# Fitting a minibinder to a THAP4-like beta-barrel

How can a small helical protein grip a surface that mixes exposed hydrocarbon, flexible charged side chains and open backbone? Covering nonpolar groups is usually favorable, but covering polar ones costs them their water. This is the problem posed by a helix and nearby loops and strands of a THAP4-like heme-binding beta-barrel domain-containing protein from Eurotiales.

Target sequence: MAPLGDTSIRNLSGTWEMDKTRSTDLDAVFKLQGVGWLTRKAVAASTATLRISQGPETDSDGLSTVPAEWMVLEPALTGGLKGVPEKRSLTWTETEHNDTLFGRVIILSHYISGEKLSDGRVRPLVELQSKLIGPDAISMLTEAVTMEQNVDGGAETVEKAFMHDFVRSVDGGWTAEQIWAVEVIDGEKLLTRRVVVLKGSSIESARVFYRLK

Starting binder, 71 residues: SPHYPDRGTPRQRAHLYRQLLRVFQHELREARAAGASQERIDTVEDTIEDLEAAIRRLEVRIANGEDTPDD

Co-folded model of the target and the binder:
């Protein structure tokens, strides 16, 4: 049984299922990322899952080692199609991945802090890498969110409140920038990914929601 | 063209589509057994038909010695 009560952006380990009802239709985003029409059709007709492993949130070795923070993502479609595991360092250092859907990409990822607002919502403190994406895309990526109460005991800055991704295609000419959060929506903790994909002058965005299984 | 092909060689693409086909054939059996909506069944069947047609075209290309990626 997965311990939902301990779920946070720093503790996502488990299997997450996409909430297609809440999520943006990803066709335009995938098309801009170079995914072919038949795969887009098949993905749209299925339900995506994402198995996450993450560490080191708790250091158990007892030695004075400073292990790098990491995450492994294992995407899949319902019914058994599994993607290539994506391994990433959460240290804002480039990691190359050859993705089944997106091809060769360079990934930058790390935790970022949030700022607690007077209404209790938390806003990401982020330096966006994408340029000229317009105010709507900026507003969507940096939207303040509702988090579980007492995440930092009333502190103005919430350390490691979000995860920030910047992905660049090696050959495809696109970048994808994401803000990840664990949000409380309708009393339920959901993993969210706010995504902006840029290719030339084309911009596509999505909000993607996952439930812990 | 709104119909960009998936990336890869014909053999790579056929391999991917055969994996998807198996998934959707299983999904069709499950959907029928569970009494899923006609809309859901139609969607799954339409996807199967497209996968089968794509596989047939790729198999012809492979049989003719064509195994280079599309643009």
């Amino acid at each position: 049984m997965a311990p939902l009560g301990d779920t946070s952006i720093r503790n996502l380990s488990g299997t997450w299922e996409m909430d297609k009802t809440r999520s943006t239709d990803l066709d335009a985003v995938f098309k801009l990322q170079g995914v072919g029409w038949l795969t887009r059709k098949a993905v749209a007709a299925s339900t995506a899952t994402l198995r996450i492993s993450q560490g080191p949130e708790t250091d158990s070795d007892g030695l004075s080692t400073v292990p790098a923070e990491w995450m492994v993502l294992e995407p899949a479609l319902t019914g058994g199609l599994k993607g290539v595991p994506e391994k990433r360092s959460l240290t804002w250092t480039e990691t190359e991945h050859n993705d089944t859907l997106f091809g060769r990409v360079i990934i930058l990822s790390h935790y970022i802090s949030g700022e607690k607002l007077s209404d209790g919502r938390v806003r990401p403190l982020v330096e966006l890498q994408s340029k000229l994406i317009g105010p709507d895309a900026i507003s969507m990526l940096t939207e303040a969110v509702t988090m579980e109460q007492n995440v930092d005991g009333g502190a103005e800055t919430v350390e490691k409140a979000f995860m920030h991704d910047f992905v660049r295609s090696v050959d495809g000419g696109w970048t994808a920038e994401q803000i990840w959060a664990v949000e409380v929506i309708d009393g339920e903790k959901l993993l969210t990914r706010r995504v902006v994909v840029l290719k030339g002058s084309s911009i596509e965005s999505a909000r993607v929601f996952y439930r812990l299984k | 063209s709104p119909h960009y092909p998936d990336r890869g060689t014909p053999r790579q693409r056929a391999h991917l589509y055969r994996q998807l086909l198996r998934v959707f054939q299983h999904e069709l059996r499950e959907a029928r057994a569970a009494g899923a909506s006609q809309e859901r069944i139609d969607t799954v069947e339409d996807t199967i038909e497209d996968l089968e047609a794509a596989i047939r075209r790729l198999e012809v290309r492979i049989a003719n010695g064509e195994d280079t990626p599309d643009d």

All structures and binding outcomes here come from computation, and none from experiment. Each variant edits the parent, the best design so far.

## 1. D46W

Binder D46, in helix 2, forms a salt bridge with target K41. What happens with tryptophan there?

Result: Computed binding goes down. W46 only grazes K41, and a new hydrogen bond from binder E27 to target T78 apparently cannot make up for the lost charge pair.

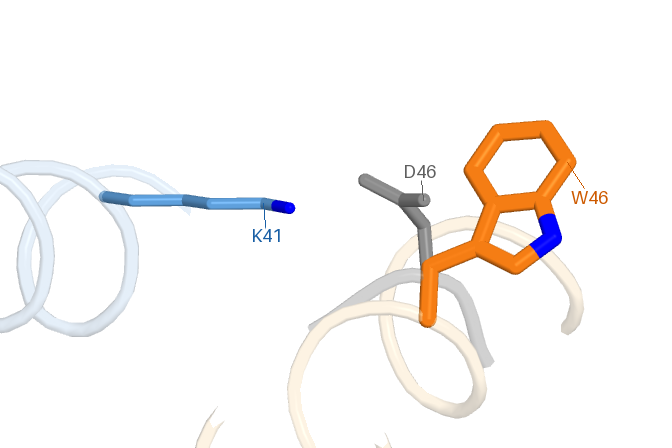
D46W beside target K41, with the old side chain in gray, the new one in orange and target residues in blue. These views use one predicted model apiece and draw its polar contacts as dashes; the description keeps to bonds found in a majority of the models.

## 2. L51F

Binder L51, in helix 2, rests against target L38. How does phenylalanine fare?

Result: This is a predicted loss. The complex cannot be modelled with confidence, so the ring's contacts are unknown. It may be too bulky here.

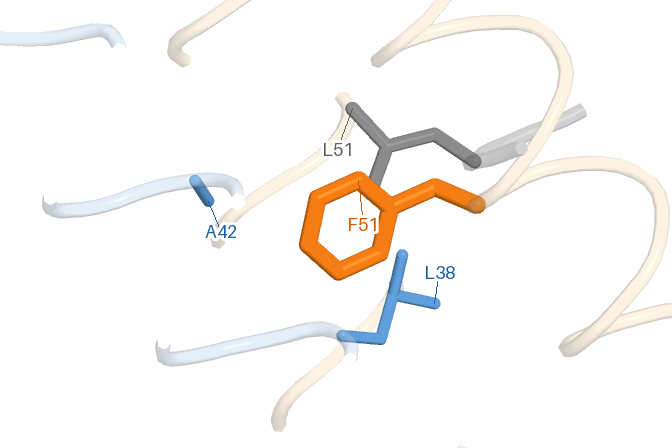
L51F with target L38 and A42.

## 3. D46Q

What if glutamine replaces binder D46, the salt-bridge partner of target K41?

Result: Predicted affinity is lower. Q46 hardly reaches K41, and binder Y4 meets target G34 but loses its backbone hydrogen bond to W37. Both neutral replacements fall short, suggesting that the charge matters.

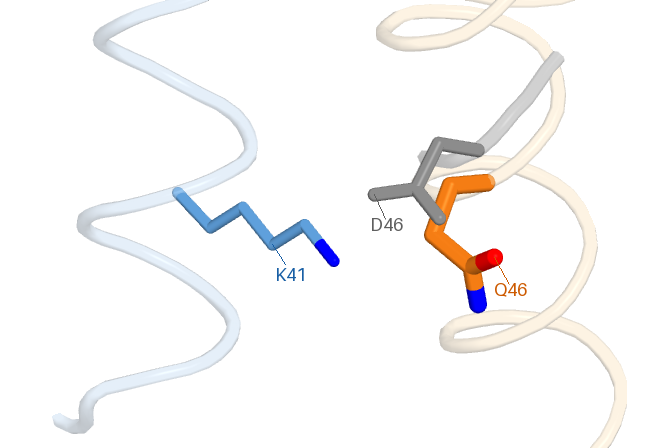
D46Q with target K41.

## 4. R7N

Binder R7, in the N-terminal loop, brushes target G34, F102 and G103. What does asparagine do?

Result: Computed binding is about level, and the parent stays. N7 grazes only G34 and the pose shifts. Binder P5 and D6 meet target G103 and V35, while binder Y4 loses its backbone bond to W37, changes that may cancel.

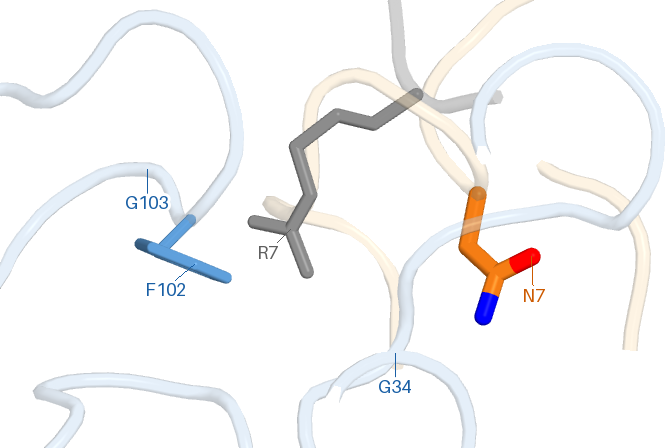
R7N with target G34, F102 and G103.

## 5. T47V

Binder T47, in helix 2, lies against target A42. What follows from swapping its hydroxyl for a methyl?

Result: The predicted gain is large, and T47V becomes the parent. V47 contacts target K41 as well as A42, and binder Y4 meets target G34. Valine has nearly threonine's shape, and probably suits alanine's methyl and lysine's hydrocarbon stem without the cost of burying a hydroxyl.

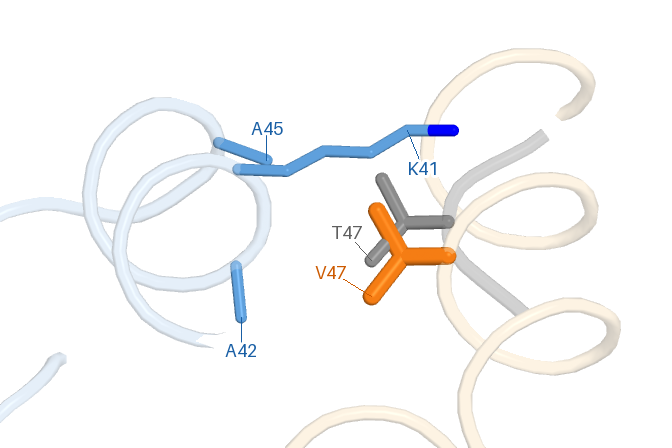
T47V with target K41, A42 and A45.

## 6. D50S

Binder D50, in helix 2, touches target W37 and forms a salt bridge with K41. How does serine compare?

Result: Computed binding goes down. S50 hydrogen-bonds to K41 but no longer packs against W37. A neutral hydroxyl is probably a weaker partner for lysine than a carboxylate.

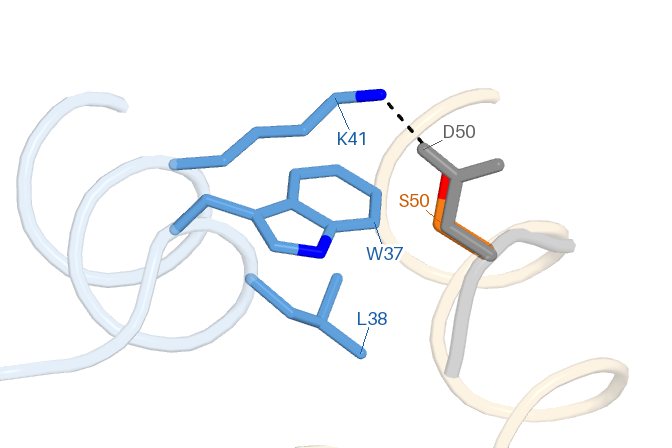
D50S with target W37, L38 and K41.

## 7. F24N

Binder F24, in helix 1, covers target A42 and A45. What does asparagine do in its place?

Result: Predicted affinity is higher, so F24N joins T47V in the parent. N24 hydrogen-bonds to the backbone of A42. Binder V23 trades target G79 for L77 and G80, and binder H26 reaches target T78. The smaller side chain may both satisfy a backbone group and let the helix settle against its neighbors.

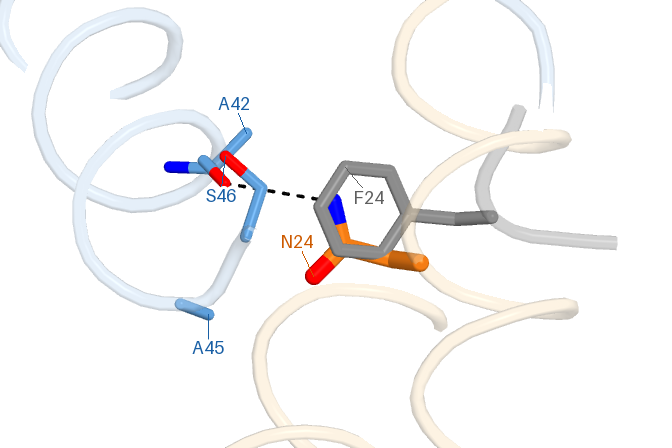
F24N with target A42, A45 and S46.

## 8. H3I

Binder H3, in the N-terminal loop, has no consistent target contact in this parent. What does isoleucine change?

Result: Predicted affinity is about the same, and the edit is not kept. I3 skims target D171, binder Y4 hydrogen-bonds to the backbone of target G172, and binder D6 meets target G36. These loop contacts seem to add little.

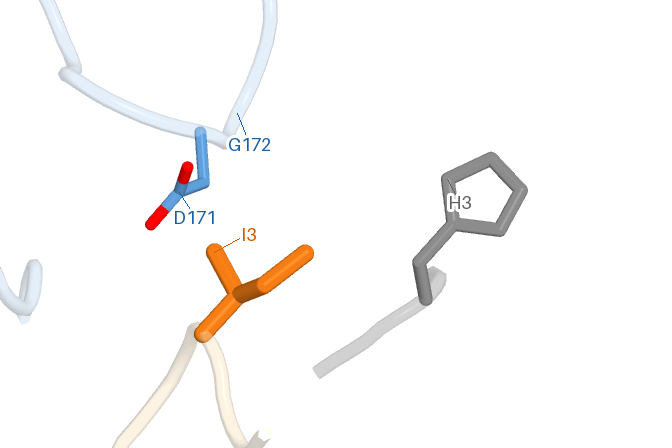
H3I with target D171 and G172, the old binder laid onto the new pose.

## 9. L16F

Binder L16, in helix 1, lightly touches target T39, L81 and T100. How does phenylalanine compare?

Result: Computed binding holds steady, as does the parent. F16 packs against T39, and binder Y4 meets target Q33. There appears to be room for a ring, but little reward.

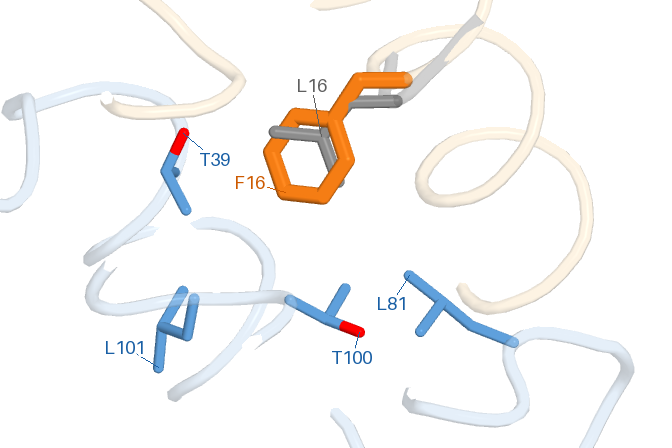
L16F with target T39, L81, T100 and L101.

## 10. Q19F

Binder Q19, in helix 1, leans on target L81. What happens with phenylalanine here?

Result: The edit brings a predicted loss. F19 reaches target L77, K82, G83 and T100, but binder L20 loses target L81 and binder V23 loses G80. The ring may disturb its neighbors' packing, which would outweigh the separation of two like charges, binder R40 and target K20.

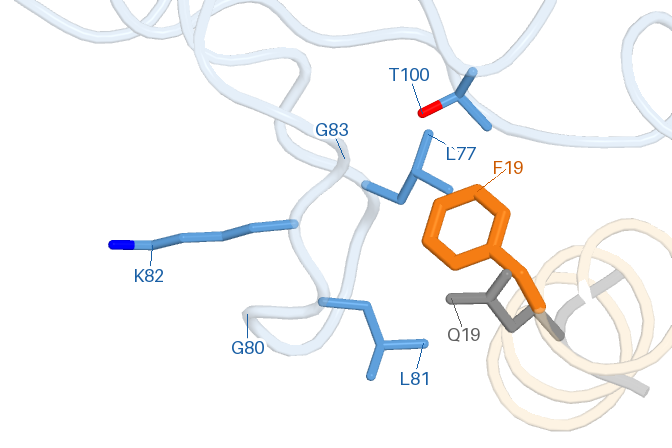
Q19F with target L77, L81, K82, G83 and T100.

## 11. S37P

Binder S37 sits in a loop with no lasting target contact. Does proline make a difference?

Result: Computed binding is essentially unchanged, and the parent stays. P37 also makes no steady contact, which probably explains the tolerance.

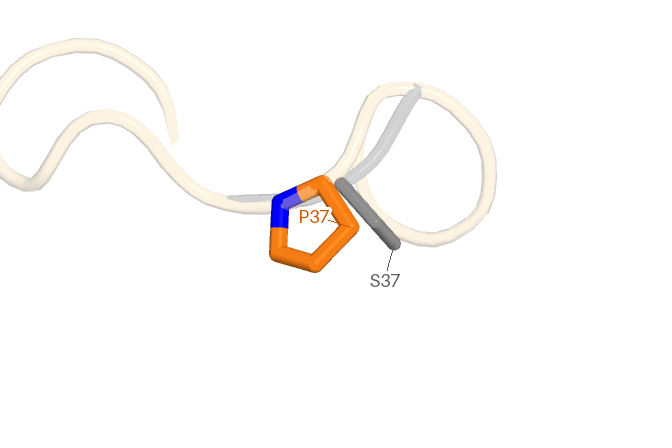
S37P, with no target residue close enough to be drawn.

## 12. A54V

Binder A54, in helix 2, just reaches target L38. What does the larger valine do?

Result: There is no clear predicted change, so alanine remains. V54 packs against L38, and binder D6 against target T39. The contacts do not explain why this brings no benefit.

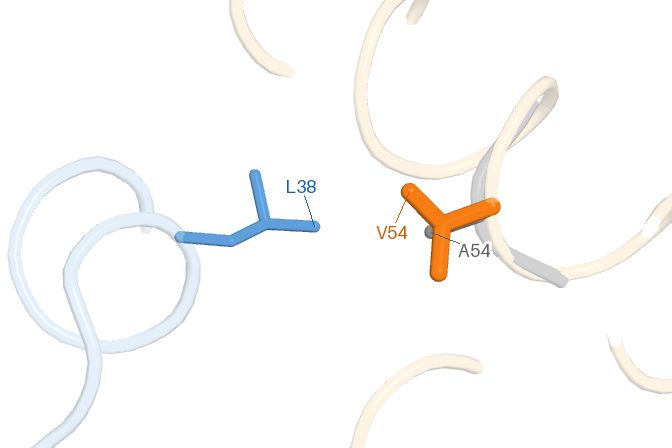
A54V with target L38.

## 13. V23I

Binder V23, in helix 1, nestles against target L77, G80 and L81. What does isoleucine's extra carbon do?

Result: Predicted affinity is lower. I23 keeps those partners, but binder L20 loses L81, and binder R40 again parts from target K20. As with Q19F, added bulk may unseat helix 1.

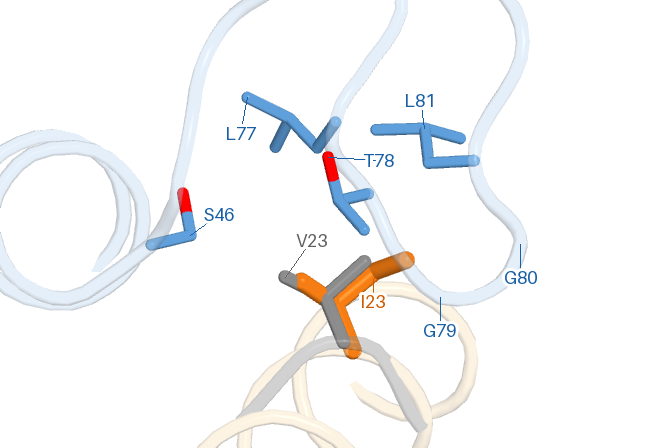
V23I with target L77, T78, G79, G80 and L81.

## 14. D50V

In this parent, binder D50 forms a salt bridge with target K41. How does valine fare?

Result: Computed binding goes down. V50 packs against target W37 and L38 but gives up the salt bridge. Together with D50S, this suggests that neither a hydrogen bond nor nonpolar contact replaces the charge.

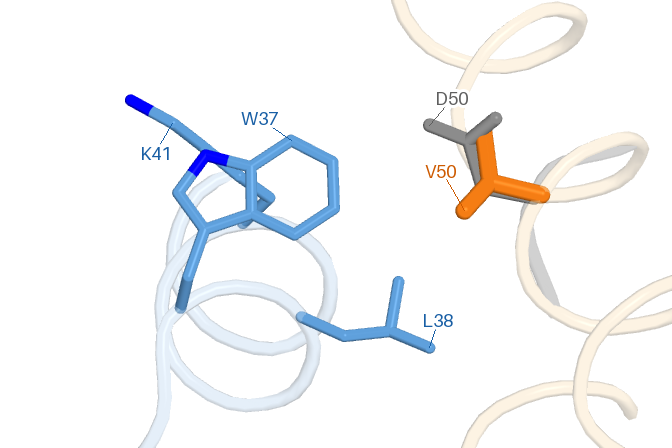
D50V with target W37, L38 and K41.

## 15. R7L

Binder R7 now has no stable target contact. What does leucine do at this loop position?

Result: Predicted affinity barely moves, and the parent is retained. L7 finds no steady partner either. As with R7N, the side chain here seems to matter little.

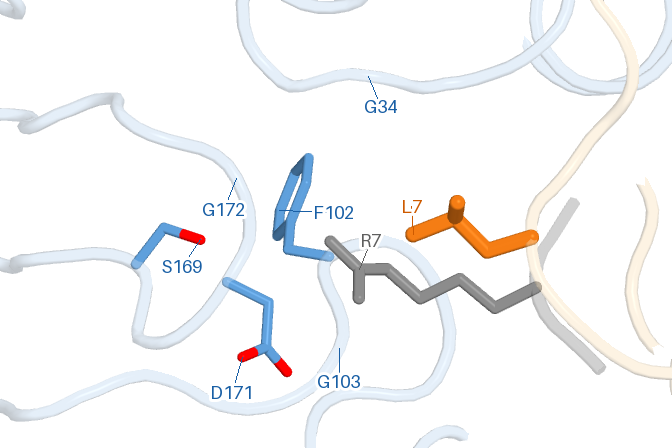
R7L with target G34, F102, G103, S169, D171 and G172.

## 16. S1D

Binder S1, at the N-terminus, makes no regular target contact. What follows from placing aspartate there?

Result: Computed binding stays about level, and the edit is dropped. D1 grazes target K31. Binder Y4 meets K31 and regains its backbone bond to target W37, while binder D6 meets target G36. Again, rearranging this loop appears to count for little.

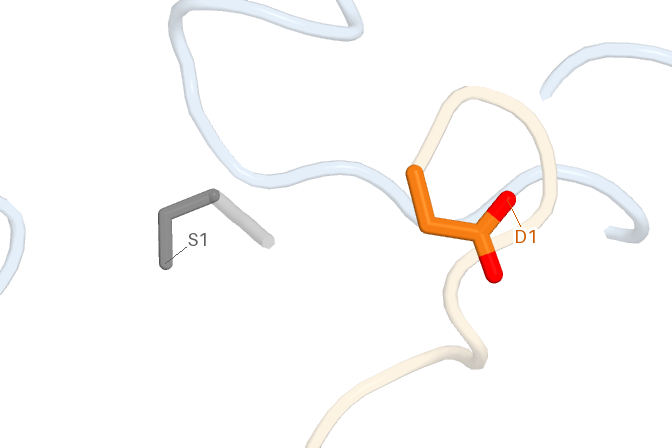
S1D, with the old binder laid onto the new pose and no target residue close enough to be drawn.

## The final design and what the target favors

The best design is F24N+T47V, with a confidently modelled interface and far higher predicted affinity than the start.

Final sequence: SPHYPDRGTPRQRAHLYRQLLRVNQHELREARAAGASQERIDTVEDVIEDLEAAIRRLEVRIANGEDTPDD

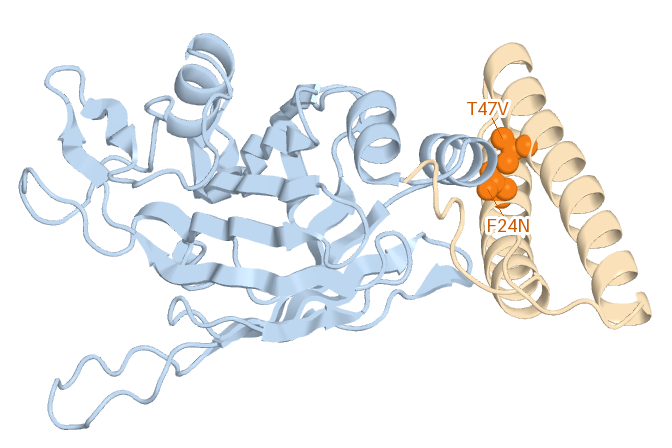
The whole final complex, with the target pale blue, the binder pale orange and the side chains that differ from the start as orange spheres.

Along the target's helix, the predictions favor compact nonpolar side chains beside paired charges. Binder V47 covers target K41 and A42, acidic D46 and D50 both pair with K41, and Y17 and L51 cover target L38. At binder position 24, a small amide that bonds to the backbone of target A42 is preferred to an aromatic ring.

Binder Q19, L20 and V23 fit around target L81, where the predictions favor their present sizes. Nearby, binder H26 packs against target T78 and G79, and E27 hydrogen-bonds to target T47, though neither was edited.

The predictions argue against removing the charge at binder position 46 or 50, and against added bulk at 19, 23 or 51. The edits tried at 16, 54 and in the loops are roughly neutral, so extra contact alone is no reason to expect tighter binding.